# Nanobody substitutions against a DUF1048 protein

The target is a DUF1048 domain-containing protein from unclassified Bacillota, possibly just one domain of it: MVEELMNRYWDMAMESGPDLEGFVKRAAAGEFGPVSRADITAFLREVEAITIANIETKASEGGVFARMKDEVIQETRAQINELIEKYGEM

The starting nanobody, numbered sequentially along its chain, is: EVQLVESGGGLVQPGGSLRLSCAASGGSSSNYAMGWFRQAPGKEREFVAAIRPSVGRTAYADSVKGRFTISADNSKNTAYLQMNSLKPEDTAVYYCAKKYIGGLDDWGQGTLVTVSS

Here is the predicted structure of the unmutated complex.
Amino acid sequence: MVEELMNRYWDMAMESGPDLEGFVKRAAAGEFGPVSRADITAFLREVEAITIANIETKASEGGVFARMKDEVIQETRAQINELIEKYGEM
Amino acid sequence: EVQLVESGGGLVQPGGSLRLSCAASGGSSSNYAMGWFRQAPGKEREFVAAIRPSVGRTAYADSVKGRFTISADNSKNTAYLQMNSLKPEDTAVYYCAKKYIGGLDDWGQGTLVTVSS
């Protein structure tokens, strides 16, 4: 299930841009078939891991973003935890 | 830093073909998509096509389905857009983008495609 959610979210992000909360709302509403709260949590943790890895890669390239790395990572984790509280399992 | 270099643009007659290339340098992530977007004069930038090279999944705007084909060569970090049956409406600056699931996309400077008799 997580792979299917990831593929669907990539399609949204490529075509119209990323809207993570909007996507999770649709998943929780059953638009993609039966999706458990555990599946949503696993999906959100995967998105988090990928996003943080990309932030670290971009920060290693230097510039203004390197100075803000820790703040951006903290904001990412906070966003993911909020969505897990709303739609997943704590 | 990631650099994206578009090539292959030019002037072509209606019904003709062009092949755009987008070579990416830098970056070490495997979790990205390569995409093409276009902007005609006076219009907003619009999605054309994208590919996730790691799994080969593709997506196309309805206006180009059946005429355009996106592909990737992972060994060269390059995406290609084969454009067939070109119409005057396809005239635009075509931008390559390297897109990430969490944002912070990288963009090229664009290559002009003009379809005119």
């Amino acid at each position: 299930m997580v792979e299917e959610l990831m593929n669907r979210y990539w399609d949204m992000a490529m075509e119209s841009g990323p809207d993570l909360e909007g996507f999770v709302k649709r998943a929780a509403a059953g638009e993609f078939g039966p999706v458990s709260r555990a599946d949503i949590t696993a999906f959100l943790r995967e998105v988090e891991a990928i996003t943080i890895a990309n932030i670290e890669t971009k920060a290693s390239e230097g510039g203004v973003f390197a100075r803000m790395k820790d703040e951006v990572i903290q904001e990412t984790r906070a966003q993911i935890n909020e969505l897990i509280e709303k739609y997943g399992e704590m | 830093e990631v650099q994206l270099v578009e090539s292959g643009g030019g002037l072509v007659q209606p019904g003709g073909s062009l092949r755009l290339s987008c070579a990416a340098s830098g970056g070490s992530s495997s979790n990205y998509a390569m995409g093409w977007f276009r902007q005609a004069p006076g219009k907003e930038r619009e999605f054309v096509a994208a590919i996730r090279p790691s799994v080969g999944r593709t997506a196309y705007a309805d206006s180009v389905k059946g005429r355009f084909t996106i592909s990737a060569d992972n060994s060269k970090n390059t995406a290609y857009l084969q454009m067939n049956s070109l119409k005057p409406e396809d005239t635009a600056v075509y931008y390559c983008a390297k897109k990430y699931i969490g944002g912070l996309d990288d963009w090229g400077q664009g290559t002009l495609v003009t379809v005119s008799s």

All structures and binding changes here come from computer predictions, with nothing measured at the bench.

## 1. I101T

In the binder's CDR3, I101 rests against the target's Y9, W10 and I50. What happens when it becomes a smaller, polar threonine?

Prediction: The mutant is expected to be a weaker binder, so the starting design remains the incumbent, the best so far. T101 hydrogen-bonds to the target's T51 but loses Y9. The new bond probably cannot repay the lost hydrophobic packing.

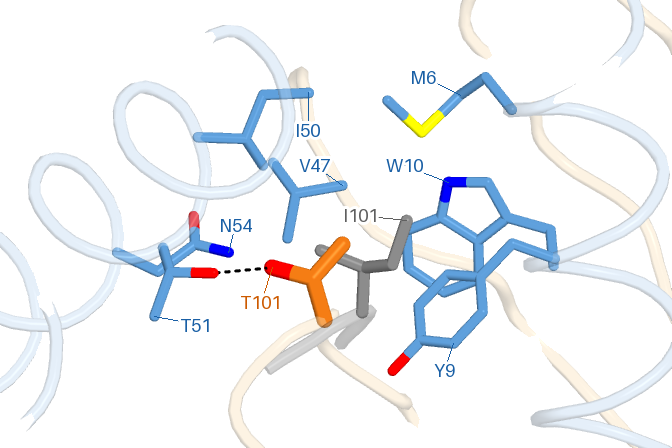
I101T near the target's Y9, W10, I50 and T51, with the old side chain gray, the new one orange and target residues blue. Each close-up shows one of several predicted models, with close polar atoms joined by dashes; the text counts only contacts that most of the models share.

## 2. Y100H and L104Q

In CDR3, Y100 lies against the target's N54 and K58, while L104 touches F65 and K58 and bonds to the latter through its backbone. How do histidine and glutamine compare?

Prediction: We expect a weaker binder than the incumbent. H100 retains only N54, and Q104 just grazes K58. Loosened contact with that lysine may be responsible, though neither substitution can be singled out.

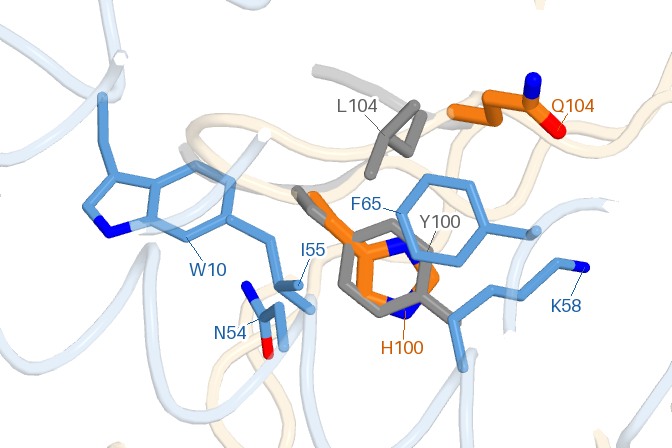
Y100H and L104Q beside the target's N54, K58 and F65.

## 3. Y100D

The ring of the binder's Y100 meets the target's positively charged K58, as well as N54. What does a negative aspartate do here?

Prediction: It is expected to make a weaker binder. D100 touches N54 without forming a salt bridge, and the binder's L104 loses its backbone bond to K58. The ring's reach and surface seem more useful than an opposite charge.

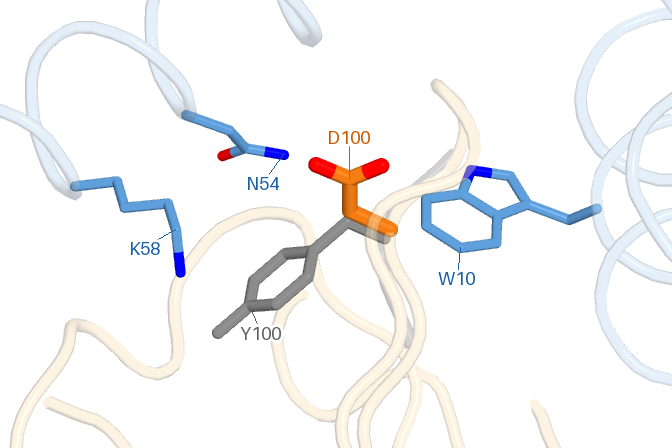
Y100D with the target's W10, N54 and K58.

## 4. D106Y

D106, in CDR3, forms a salt bridge with the target's K58. What follows from exchanging its charge for a ring?

Prediction: A much weaker binder is expected. Y106 hardly reaches K58, and the lysine also loses its packing with the binder's Y100 and its bond to L104. The salt bridge may hold K58 in place for both.

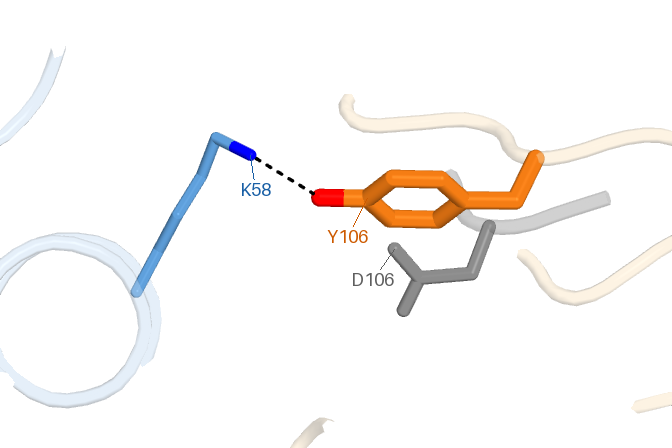
D106Y next to the target's K58.

## 5. S28W and R52Q

S28 in CDR1 only brushes the target's T57. R52 in CDR2 hydrogen-bonds to the target's N7 and lies against W10 and M14. How do tryptophan and glutamine fare?

Prediction: The pair is expected to yield a weaker binder. W28 finds no lasting contact, and Q52 keeps only W10. Losing arginine's contacts is a plausible cause, but the two effects are not separated.

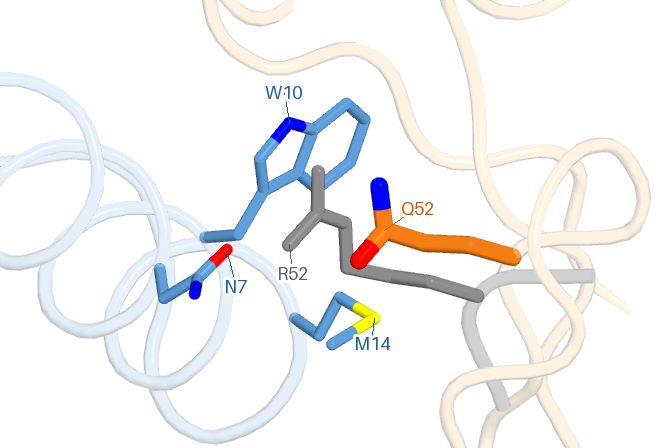
R52Q near the target's N7, W10 and M14.

## 6. R52S

The binder's R52 offers a polar tip to the target's N7 and a long stem to W10 and M14. What does serine do in its place?

Prediction: This mutant is expected to be a weaker binder. S52 makes no consistent contact with the target. Serine can form hydrogen bonds, but is presumably too short to make this one.

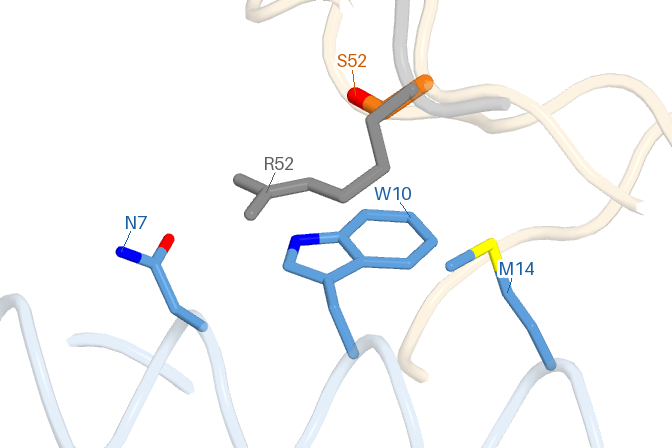
R52S with the target's N7, W10 and M14.

## 7. R52I and A59L

Alongside R52 and its contacts with the target's N7, W10 and M14, the binder's A59 skims M14 and E15. What comes of making CDR2 more hydrophobic at both positions?

Prediction: The expected result is a weaker binder. I52 touches only W10, while L59 meets the target's acidic D11 and E15, unpromising partners for leucine. Every replacement of R52 has lost N7 and M14, suggesting that both its length and its polar tip matter.

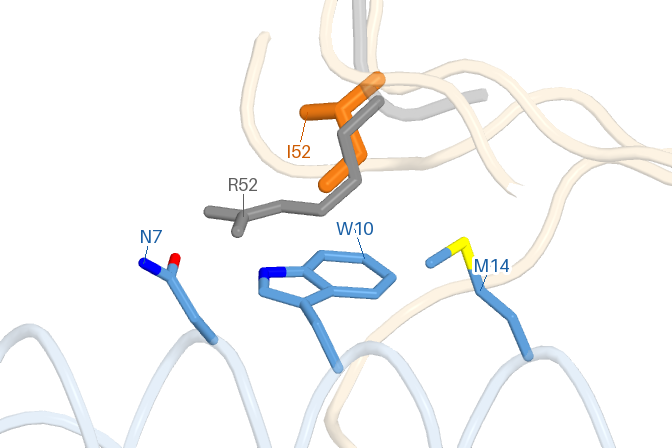
R52I beside the target's N7, W10 and M14.

## 8. Y100W

The binder's Y100 sets a single ring against the target's N54 and K58. How does tryptophan's double ring compare?

Prediction: We expect a far weaker binder, and the starting design stays the incumbent. The mutant cannot be placed reliably on the target, so there are no contacts to explain the result. The larger ring may simply not fit.

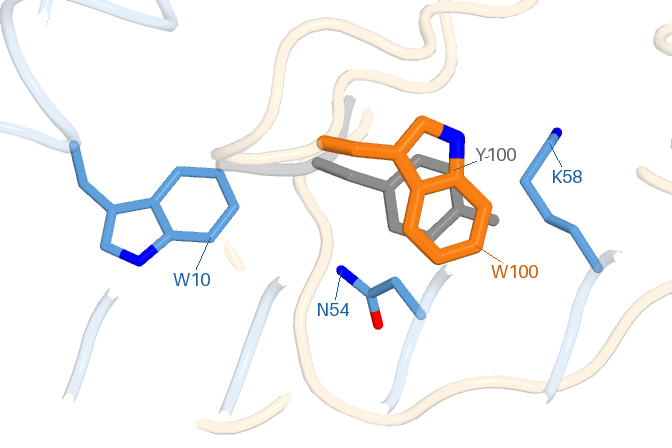
Y100W with the target's W10, N54 and K58.

## 9. G102L

G102 in CDR3 has no side chain and scarcely meets the target's T51. What happens when it becomes leucine?

Prediction: The mutant is expected to be a stronger binder and becomes the incumbent. L102 nestles against the target's L20, V47 and T51. The binder's I101 adds contacts with M6 and V47 and a backbone bond to Y9, although L104 stops packing against K58. Leucine probably fills vacant hydrophobic space and helps seat its neighbor.

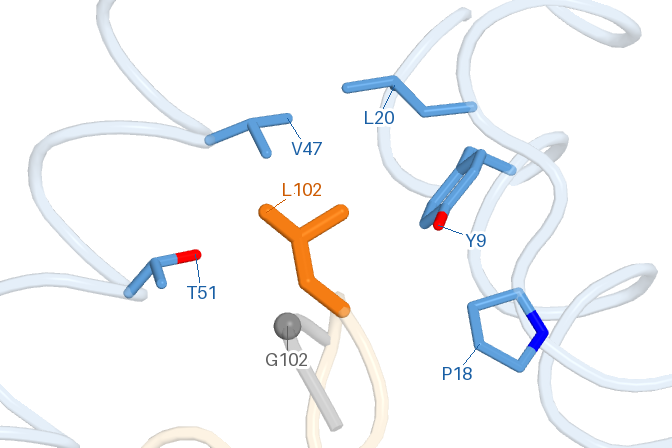
G102L among the target's L20, V47 and T51.

## 10. N31G and I101P

N31 in CDR1 touches the target's I50. The binder's I101 now contacts the target's M6, Y9, W10, V47 and I50. What do glycine and proline do here?

Prediction: Against the G102L incumbent, a weaker binder is expected. G31 only grazes W10 and I50, and P101 keeps the backbone bond to Y9 but stops packing against it and M6. Reduced packing at either position could contribute.

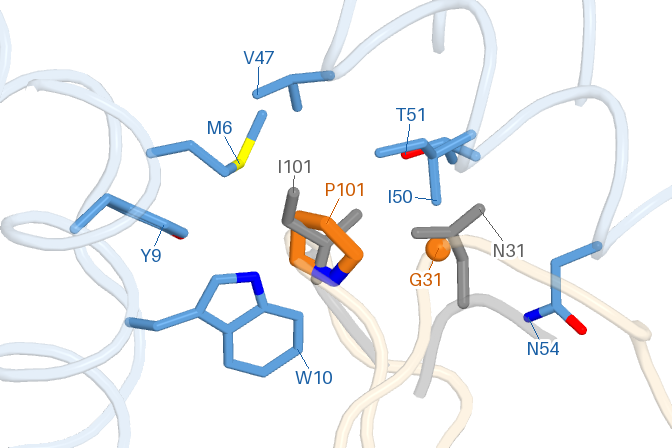
I101P and N31G near the target's M6, Y9, W10 and I50.

## 11. S30G

S30 in CDR1 has no persistent contact with the target. What is the effect of removing its side chain?

Prediction: The mutant is expected to bind about as well as the incumbent, which stays. G30 makes no steady contact either. The binder's S29 loses a hydrogen bond to the target's N54, apparently at little cost.

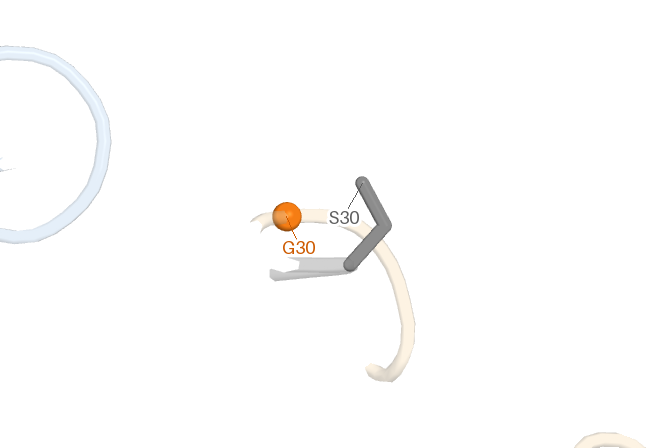
S30G, with no target residue close enough to be drawn.

## 12. I101P

The binder's I101 sits among the target's M6, Y9, W10, V47 and I50. What does proline do when N31 is left alone?

Prediction: A much weaker binder is expected. P101 retains the backbone bond to Y9 but packs only against W10 and I50. Its compact, rigid ring probably fills this site poorly. The penalty was milder with N31G, so that glycine may partly accommodate it.

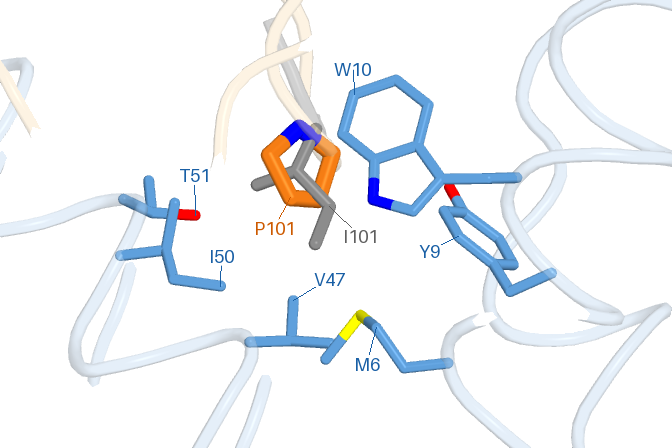
I101P among the target's M6, Y9, W10, V47 and I50.

## 13. G26N and I51V

G26 in CDR1 lightly touches the target's E61, and I51 in CDR2 does the same with M14. What changes with asparagine and valine?

Prediction: Expected binding is essentially unchanged, and the incumbent stands. N26 still just brushes E61, V51 has no stable contact, and the binder's G27 loses a backbone bond to E61. These marginal contacts probably contribute little.

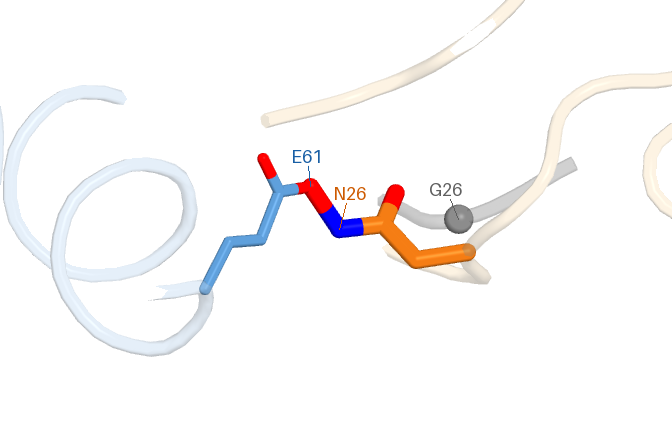
G26N beside the target's E61.

## 14. A33L

A33 in CDR1 puts its methyl group against the target's W10 and M14. How does a larger hydrophobic side chain fare?

Prediction: The mutant is expected to be a far weaker binder. L33 touches the same two residues, but the binder's R52 and K99 lose M14, and Y100 loses the target's K58. The added bulk seems to push neighbors off their partners.

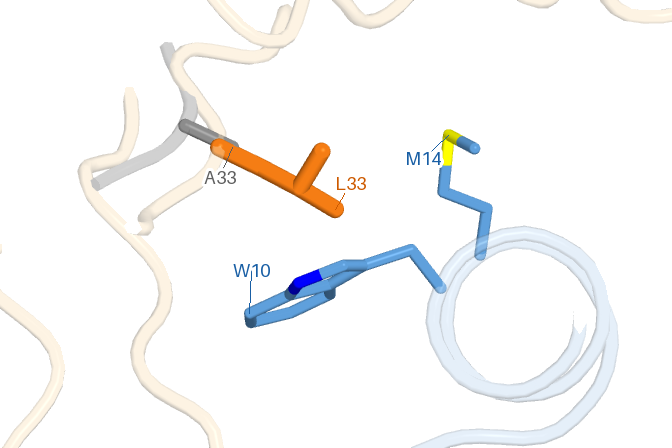
A33L against the target's W10 and M14.

## 15. A50I

A50 in CDR2 also contacts the target's M14. What does a branched isoleucine do from this side?

Prediction: We expect a much weaker binder, leaving G102L as the incumbent. The binder's I50 holds on to M14, but A33 and framework residue F47 lose it, and F47 also leaves the target's E15. The space around this methionine appears already full.

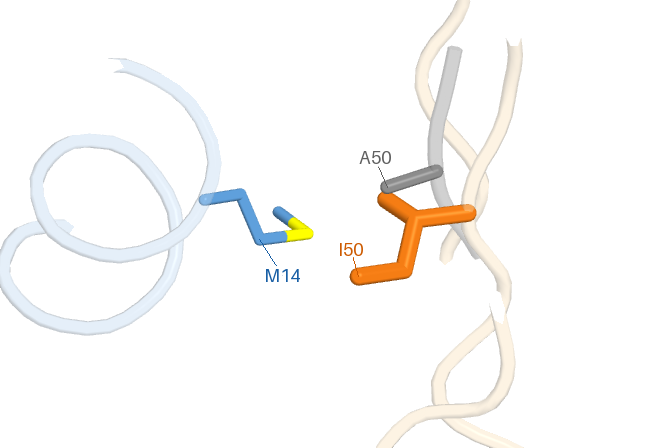
A50I next to the target's M14.

## 16. K99R and L104G

In CDR3, K99 lies against the target's M14 and L104 against its F65. What follows from lengthening one to arginine and trimming the other to glycine?

Prediction: Together they are expected to make a stronger binder, and both carry forward into the new incumbent. R99 keeps the M14 contact and adds a hydrogen bond to its backbone, while G104 gives up F65 and bonds to the target's K58 through its own backbone. Arginine's reach and glycine's flexibility may each help, but neither is tested alone.

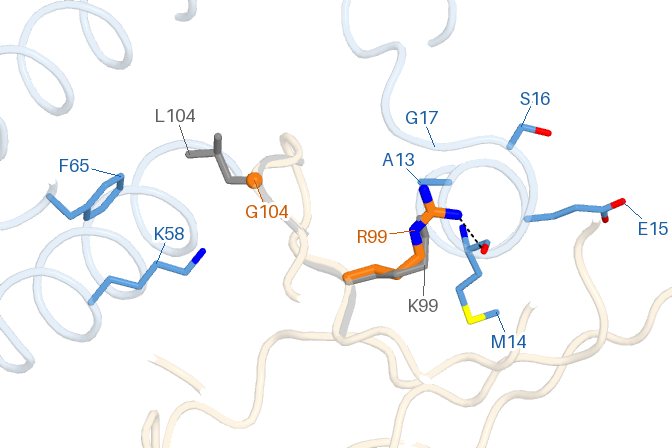
K99R and L104G with the target's M14, K58 and F65.

## 17. Y32I

Y32 in CDR1 makes only glancing contact with the target's W10. What happens when isoleucine replaces it?

Prediction: The mutant is expected to be a stronger binder and takes over as the incumbent. I32 is just as marginal a partner for W10, and the binder's S29 loses its bond to the target's N54. The contacts do not explain the gain.

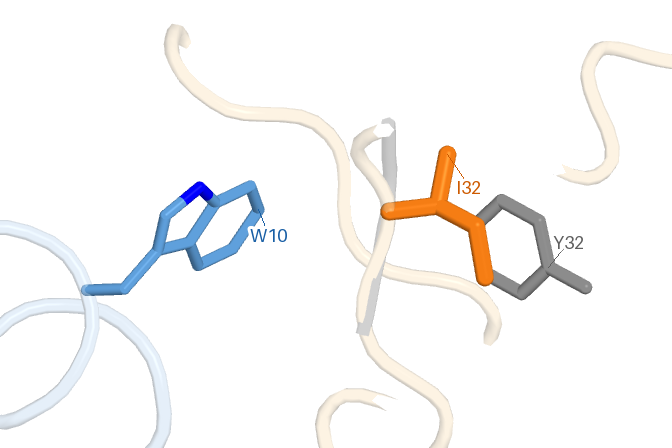
Y32I near the target's W10.

## 18. G26R and I101V

The binder's G26 skims the target's E61, while I101 contacts its M6, Y9, W10, V47 and I50. How do arginine at the first position and valine at the second compare?

Prediction: The combination is expected to be a weaker binder than the incumbent. R26 forms a salt bridge with E61, but the binder's G27 loses its backbone bond there, and V101 no longer reaches M6. Shortening I101 may outweigh the new bridge, though either substitution could be responsible.

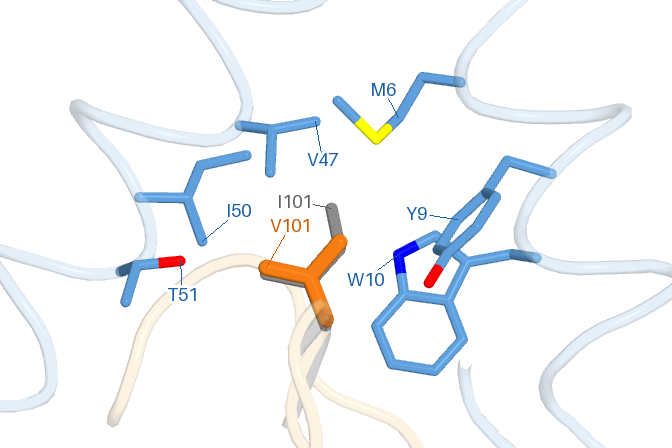
I101V among the target's M6, Y9, W10, V47 and I50.

## 19. Y100S

The binder's Y100 still rests on the target's N54 and K58. What happens if it keeps a hydroxyl but loses the ring?

Prediction: A far weaker binder is expected, and the incumbent stays. S100 only brushes the target's W10 and P18, and the binder's D106 loses its salt bridge to K58. Tyrosine seems to be the right size and shape to support that lysine.

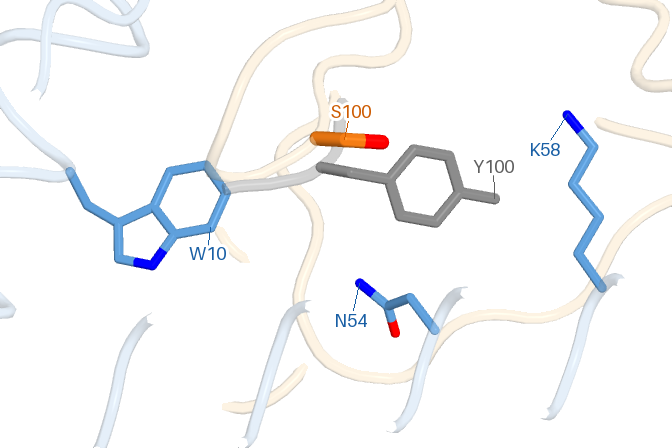
Y100S with the target's W10, N54 and K58.

## What this target wants from a binder

The best design combines Y32I, K99R, G102L and L104G. It has a confidently predicted interface and is expected to be a much stronger binder than the starting nanobody.

Its sequence is: EVQLVESGGGLVQPGGSLRLSCAASGGSSSNIAMGWFRQAPGKEREFVAAIRPSVGRTAYADSVKGRFTISADNSKNTAYLQMNSLKPEDTAVYYCAKRYILGGDDWGQGTLVTVSS

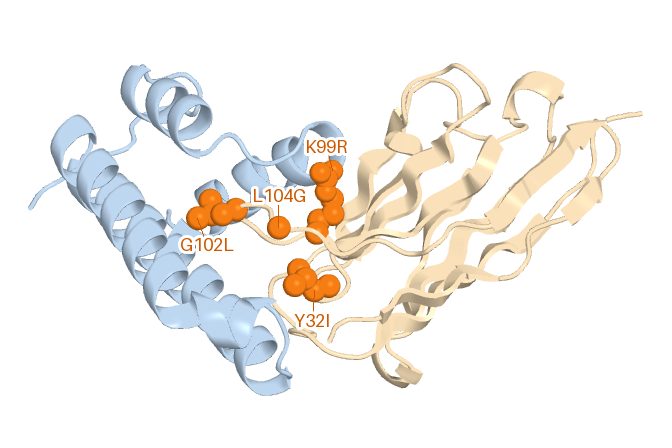
The whole final complex, with the target pale blue, the binder pale orange and side chains that differ from the start as orange spheres.

The predictions favor sizable aliphatic side chains at the binder's positions 101 and 102. Isoleucine covers the target's M6, Y9, W10, V47 and I50, and leucine extends that packing to L20 and T51. Around the target's K58, they favor the binder's Y100 ring and D106 charge, with G104 supplying a backbone bond.

Around the target's W10 and M14, they favor small alanines at binder positions 33 and 50 and the long reach of R52, which also bonds to the target's N7. R99, favored together with G104, bonds to the M14 backbone. The binder's R57 forms a salt bridge with the target's D11 but was never varied, and I32 is preferred for reasons the contacts do not reveal.

The predictions argue against crowding the target's M14, shortening the binder's R52 or I101, and replacing Y100 or D106. A new contact is worth having mainly when the neighboring ones survive it.